# Minibinder mutations along a strand and helix of a DUF2958 protein

The binder covers an exposed strand edge, the adjoining loop and a largely hydrophobic helical face on its target, a DUF2958 domain-containing protein from Methanothrix. Every structure and binding effect here comes from computation, and none from experiment.

Target sequence: MSRRFSDLTAKELARLPSLCFDHSRIGEEIIHLHLFNDEKMHWYIAEWGPINKRFFGFYLNKADGIASGFCGLDDILVYERRGTSWTPMVDEDWRPVVAREIPILVEYIKLMIIQPDLT

Starting binder sequence: QPPDEVAVAKIVYDSEGTPYLHVRTKDMFYLYLARIEDGKLYVRNNGREVVLDEEEVERIGRVYFNPKLGRIRLVQ

Predicted starting complex, target first:
Amino acid sequence: MSRRFSDLTAKELARLPSLCFDHSRIGEEIIHLHLFNDEKMHWYIAEWGPINKRFFGFYLNKADGIASGFCGLDDILVYERRGTSWTPMVDEDWRPVVAREIPILVEYIKLMIIQPDLT
Amino acid sequence: QPPDEVAVAKIVYDSEGTPYLHVRTKDMFYLYLARIEDGKLYVRNNGREVVLDEEEVERIGRVYFNPKLGRIRLVQ
Repeated sequence: MSRRFSDLTAKELARLPSLCFDHSRIGEEIIHLHLFNDEKMHWYIAEWGPINKRFFGFYLNKADGIASGFCGLDDILVYERRGTSWTPMVDEDWRPVVAREIPILVEYIKLMIIQPDLT
Repeated sequence: QPPDEVAVAKIVYDSEGTPYLHVRTKDMFYLYLARIEDGKLYVRNNGREVVLDEEEVERIGRVYFNPKLGRIRLVQ
């Protein structure tokens, strides 16, 4: 039985690596935390910044696509208020893995690499 | 009118030829699944379908963007 994301402690979040200065090598991040809900949303989280309460990671909604970048803690917590099926749950069986090796992310990461010069 | 963020937008294709709308903001990259039919780009955003002119996306390359409201609109 998975815990809710809101049940993670500050100590547990602090075990995540700190936010890096440079993400130019997209897809080389190690994903340490996987969240999911019953609405087929996924959060693949690599880094935590406790000062600004932001993560860095990859965020999947198969109905709408994928996003990557900095996501606020509150931007995840909001889903708990939307309903039980929306509540982000912790994948307790998750083992750290490099983002480019996660099958659902492979094609998105390839597309992000070929578009490096967006202004 | 609520303020949107101005973002860079580009049509990209995966290895199978599937089109996506790539939107880049200051903090985030978004990749939205799309389809192209009769010169129109159909994009799902926040459960809504947004329709953009394919040629105008390539010509303008910038959108008013609000992912929480499901809004993507070409900068005119």

The binder's third strand pairs with the target backbone at Ile66 and Ser68, while its first two strands face target Glu107, Tyr108, Leu111, Met112 and Gln115. All mutations are in the binder. Each candidate is built on the current lead, initially the starting design.

## Candidate 1: Met28 to His

When histidine is introduced in place of Met28, predicted binding declines sharply. Methionine lies against target Tyr59 and the strand from Ala67 to Phe70. The mutant cannot be placed reliably, so its contacts are unknown, and the starting design stays.

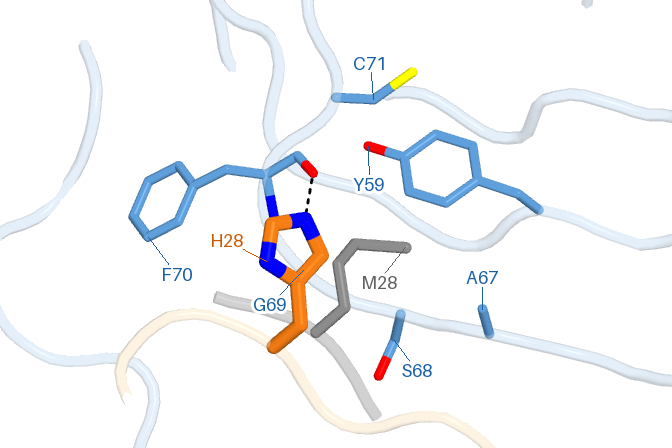
Histidine (orange) in place of Met28 (gray), with target residues including Tyr59, Ser68, Gly69 and Phe70 in blue. These views use one predicted model apiece and draw its polar contacts as dashes; only those that persist from model to model count as bonds in the text.

## Candidate 2: Asp14 to Thr, Phe29 to Asn

Threonine in place of Asp14 with asparagine in place of Phe29 computes as positive for binding. Thr14 still touches target Glu107 but removes a clash of negative charges. Asn29 keeps the backbone bond to target Ser68 and adds a hydrogen bond to Gln115. Either could help, despite binder Asp27 losing its bonds to target Arg54 and Phe70. Both mutations carry forward.

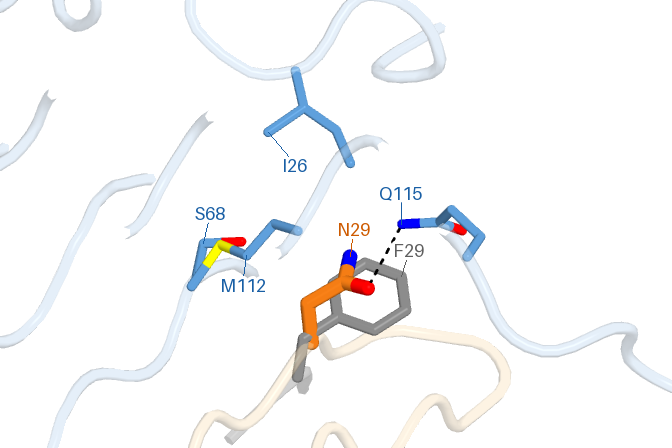
Asparagine in place of Phe29, with target Ser68, Met112 and Gln115.

## Candidate 3: Gly47 to His

With histidine in place of Gly47, the target is predicted to be engaged about as well as by the current lead. Glycine's backbone hydrogen bond to target Asp64 disappears and histidine finds no lasting partner, suggesting that this bond is dispensable. The mutation is not kept.

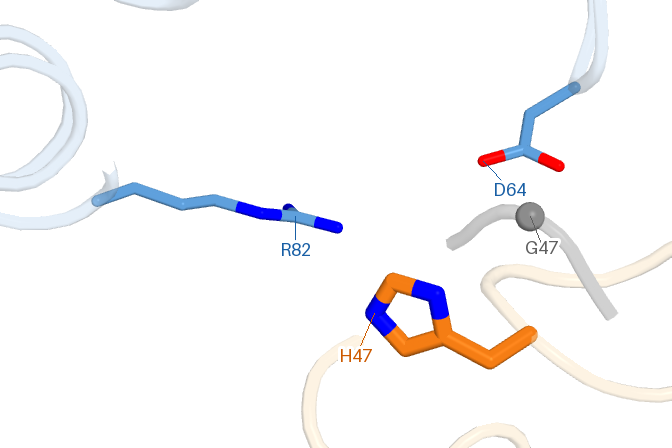
Histidine in place of Gly47, with target Asp64 and Arg82.

## Candidate 4: Thr14 to Tyr, Met28 to Ile

When the current lead takes tyrosine in place of Thr14 and isoleucine in place of Met28, modelled binding declines. Tyr14 reaches beyond target Glu107 to Lys110 and Leu111, but Ile28 loses target Ser68 and the binder shifts. Neither mutation can be blamed alone, and both are dropped.

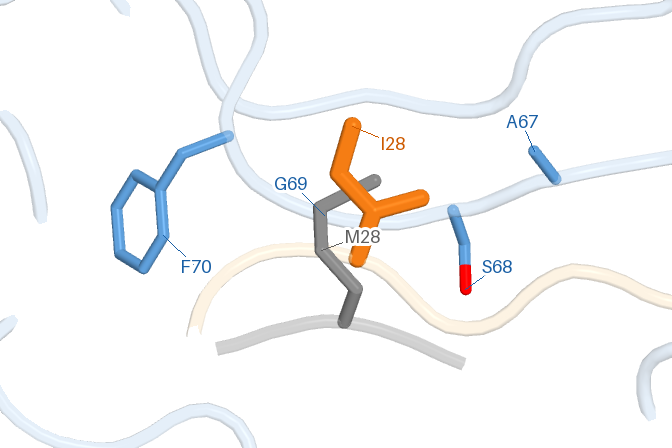
Isoleucine in place of Met28, with target Ala67 through Phe70.

## Candidate 5: His22 to Tyr, Met28 to Thr

Tyrosine in place of His22 with threonine in place of Met28 gives a flat computed outcome. Tyr22 keeps target Gln115 but loses Met112, Ile114 and Pro116. The shorter Thr28 covers less of the target strand yet hydrogen-bonds to its Phe70 backbone. Restored salt bridges to target Arg54 and Asp75 may also compensate. The current lead stands.

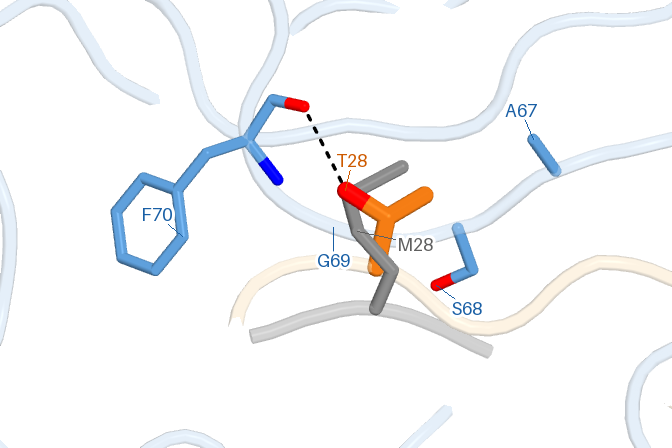
Threonine in place of Met28, with target Ala67 through Phe70.

## Candidate 6: Val12 and Thr14 to Phe

With phenylalanine in place of both Val12 and Thr14, predicted engagement roughly matches the current lead. Phe12 adds target Gln115 to the existing Leu111 contact, and Phe14 spreads across target Glu107, Lys110, Leu111 and Ile114. Covering more of this helix brings no net benefit, and neither ring is kept.

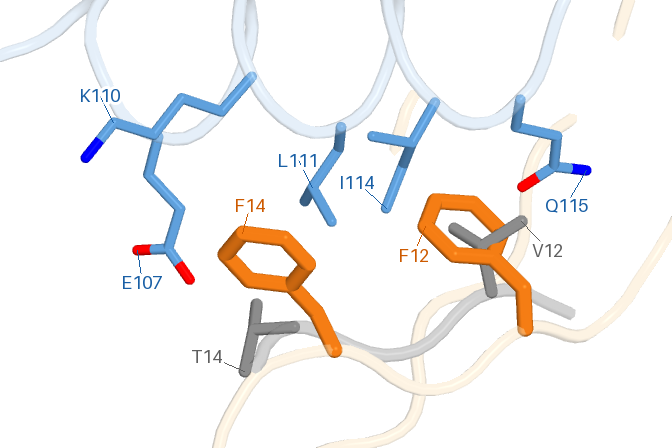
Phenylalanine in place of Val12 and Thr14, the old binder overlaid on the new pose, with target Glu107, Leu111 and Gln115.

## Candidate 7: Leu31 to Met, Leu33 to Asn

When methionine is introduced in place of Leu31 and asparagine in place of Leu33, predicted binding improves greatly. Met31 retains the backbone bond to target Ile66 and rests against Tyr108, Leu111 and Met112. Asn33 keeps the backbone pairing with target Asp64, now lies against that residue, and adds a hydrogen bond to the Lys62 backbone. A small amide plausibly suits this polar loop, though the two effects are not separated. Both mutations join the current lead.

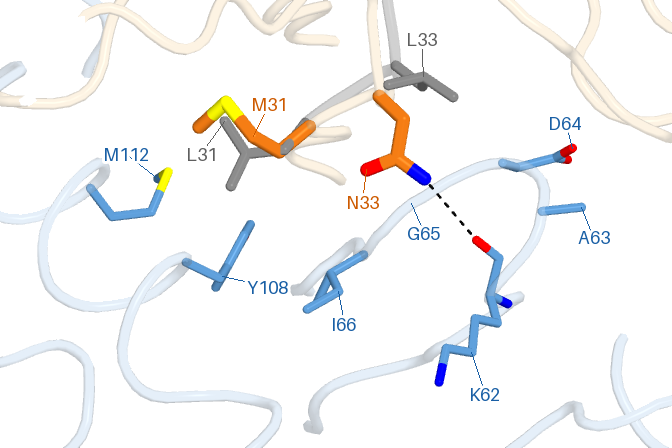
Methionine in place of Leu31 and asparagine in place of Leu33, with target Lys62, Asp64, Ile66, Tyr108 and Met112.

## Candidate 8: Tyr30 to Trp

Against the current lead, tryptophan in place of Tyr30 computes as strongly negative for binding. Tyrosine sits on target Ala67, whereas tryptophan only grazes Ile66 and Ala67. The larger double ring may be unable to settle beside the paired strands, and Tyr30 stays.

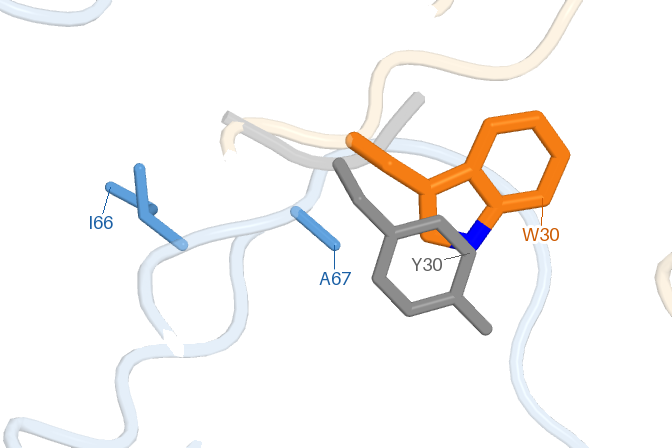
Tryptophan in place of Tyr30, with target Ile66 and Ala67.

## Candidate 9: Asn46 and Gly47 to Tyr

With tyrosine in place of both Asn46 and Gly47, the target is expected to be held less well. Tyr46 gains target Asn61, Ala63 and Trp86, while Tyr47 makes no persistent contact. Binder Asn33 loses its hydrogen bond to target Lys62, which may outweigh the added packing. Both are set aside.

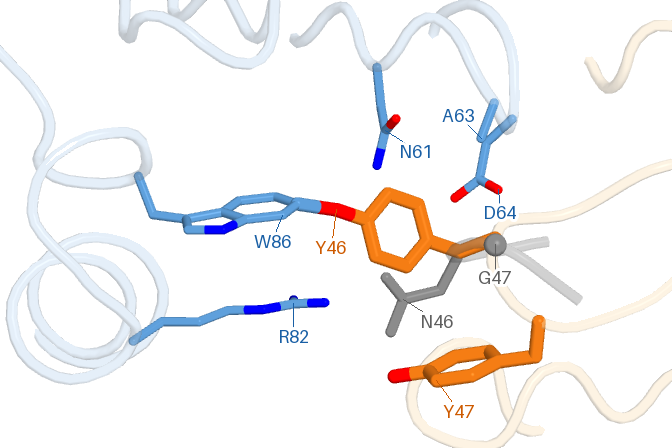
Tyrosine in place of Asn46 and Gly47, with target Asn61, Ala63, Asp64 and Trp86.

## Candidate 10: Met28 to Gln, Asn29 to Gly

When the current lead receives glutamine in place of Met28 and glycine in place of Asn29, predicted binding falls steeply. No dependable model of the complex emerges. A polar amide may replace methionine poorly against target Tyr59 and Phe70, and flexible glycine may loosen the pairing with target Ser68. Neither is kept.

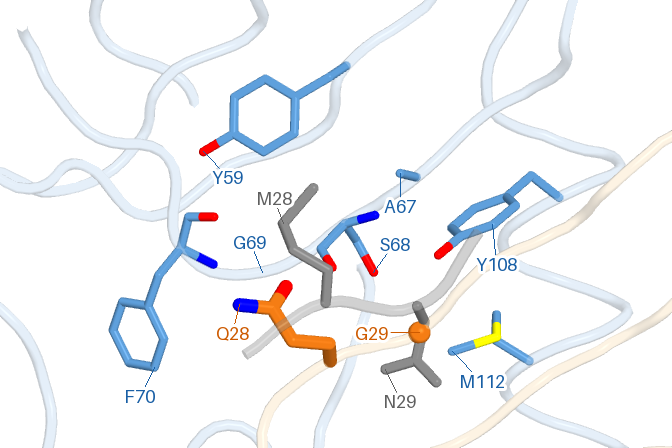
Glutamine in place of Met28 and glycine in place of Asn29, with target Tyr59, Ser68, Phe70 and Met112.

## Candidate 11: Asp27 to Tyr, Met31 to Phe

Tyrosine in place of Asp27 with phenylalanine in place of Met31 is computed to be neutral for binding. Tyr27 trades the salt bridge with target Arg54 for packing against it and preserves the backbone bond to Phe70. Phe31 meets the same target residues as methionine, suggesting room for either hydrophobic shape. The current lead is unchanged.

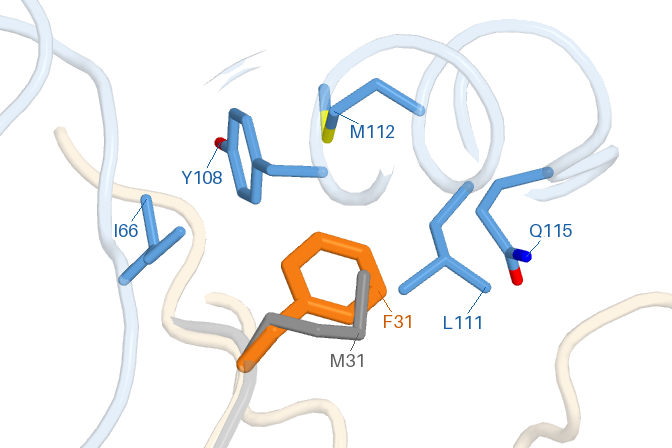
Phenylalanine in place of Met31, with target Ile66, Tyr108, Leu111 and Met112.

## Candidate 12: Asn33 to Glu, Asn46 to Arg

With glutamate in place of Asn33 and arginine in place of Asn46, modelled engagement is worse than the current lead's. Glu33 loses asparagine's hold on target Lys62 and Asp64, perhaps because the two acids repel. Arg46 gains a backbone bond to target Ala63 but brings positive charge near target Arg82. Either mismatch could contribute, and both mutations are dropped.

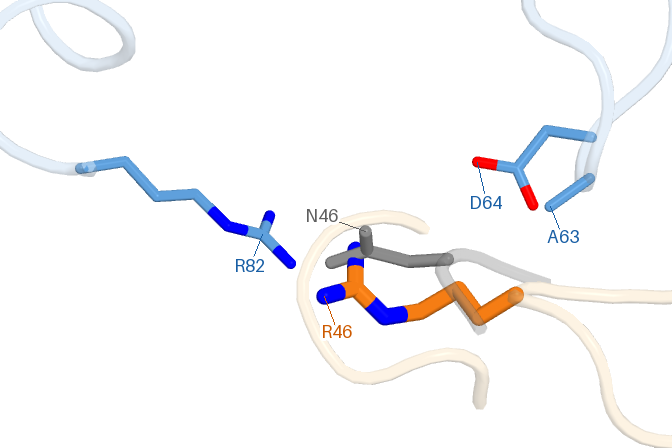
Arginine in place of Asn46, with target Ala63, Asp64 and Arg82.

## Candidate 13: Met28 to His

When histidine is introduced in place of Met28, this time in the current lead, predicted binding again drops sharply. Histidine touches target Gly69 and Phe70 and bonds to the latter's backbone, but loses Tyr59 and Ser68. Binder Asp27 also loses its bonds to target Arg54 and Phe70. The rigid ring may disturb this end of the pairing in a way the smaller threonine does not. Met28 stays.

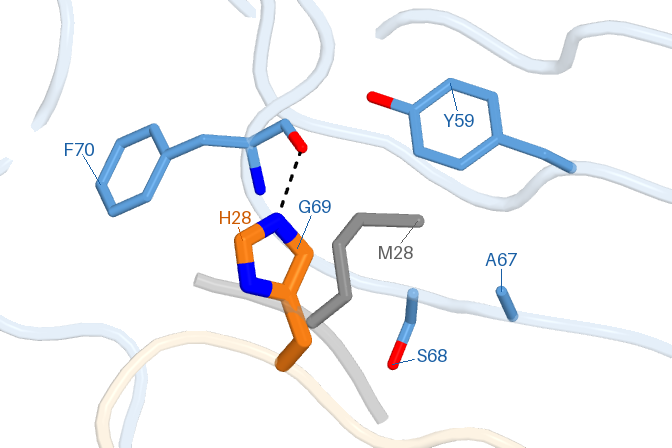
Histidine in place of Met28, with target Tyr59 and Ala67 through Phe70.

## Candidate 14: Val8 to Arg

Arginine in place of Val8 gives a positive computed outcome for binding and carries forward. Both side chains rest on target Leu118, and the only new interaction puts binder Glu16 near the similarly charged target Glu107. The contacts do not explain the gain.

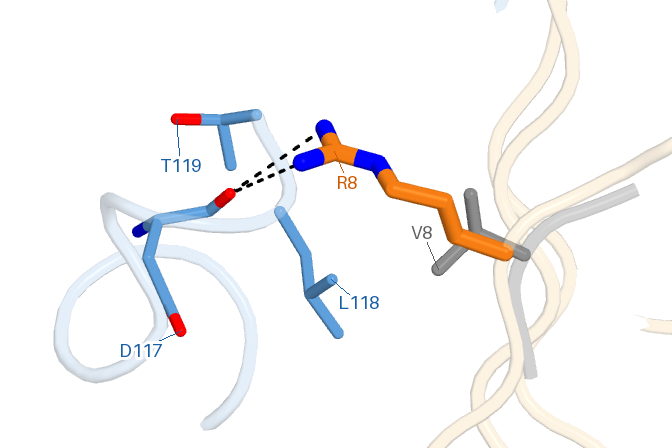
Arginine in place of Val8, with target Asp117, Leu118 and Thr119.

## Candidate 15: Tyr30 to Leu, Tyr32 to Arg

With leucine in place of Tyr30 and arginine in place of Tyr32, the target is predicted to be engaged about equally well. Leu30 still covers target Ala67, so a ring appears unnecessary there. Arg32 lies against target Asp64 as tyrosine does, without a salt bridge. Neither is adopted.

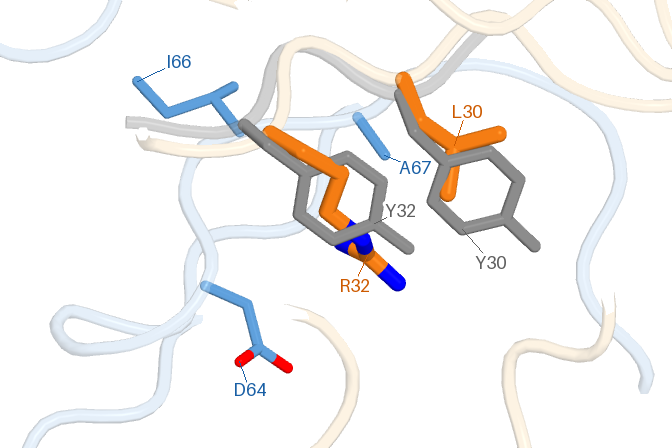
Leucine in place of Tyr30 and arginine in place of Tyr32, with target Asp64, Ile66 and Ala67.

## Candidate 16: His22 to Phe

When phenylalanine is introduced in place of His22, predicted binding holds steady. The new ring keeps target Met112 and gives up Leu118, suggesting that histidine's polarity matters little here. His22 remains.

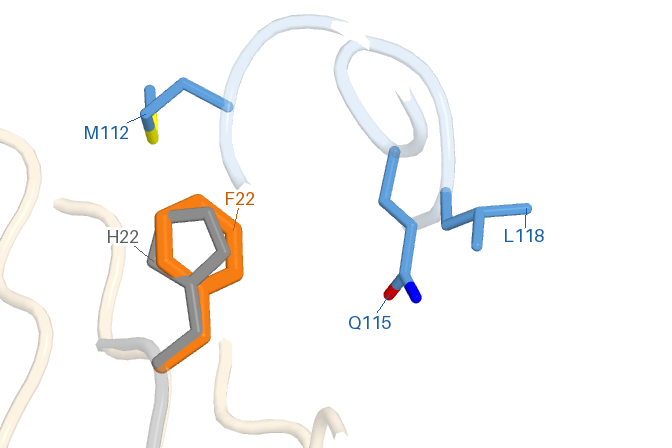
Phenylalanine in place of His22, with target Met112, Gln115 and Leu118.

## The top-ranked design

Candidate 14 ranks highest, with predicted binding far better than the start's. It differs from the start by carrying Arg8, Thr14, Asn29, Met31 and Asn33.

Final sequence: QPPDEVARAKIVYTSEGTPYLHVRTKDMNYMYNARIEDGKLYVRNNGREVVLDEEEVERIGRVYFNPKLGRIRLVQ

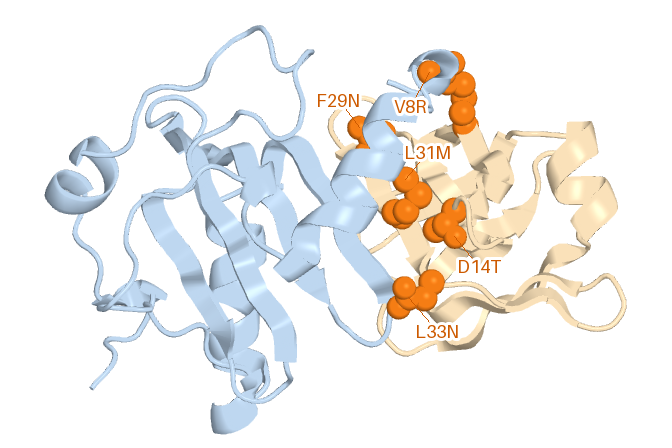
The final complex, target pale blue and binder pale orange, with side chains that differ from the start as orange spheres.

## What the target wants from a binder

The predictions favor backbone pairing between binder positions 27 to 33 and target Asp64 to Phe70. Methionine is the best-supported choice at 28, against target Tyr59 and Phe70, although threonine is tolerated in one combination. Position 30 accepts tyrosine or leucine over target Ala67, and 31 suits methionine or phenylalanine against target Tyr108, Leu111 and Met112.

Small, neutral polar residues are favored at binder positions 14, 29 and 33, with Asn33 bonding to the target loop, though each is supported only by paired mutations. Arginine is preferred to valine at 8, for unclear reasons.

The clearest choices to avoid are histidine at 28 and tryptophan at 30. Paired mutations also caution against glutamine at 28 with glycine at 29, tyrosine at 14 with isoleucine at 28, tyrosines at 46 and 47, and like charges beside target Asp64 and Arg82. Extra aromatic bulk along the target helix brings no predicted gain.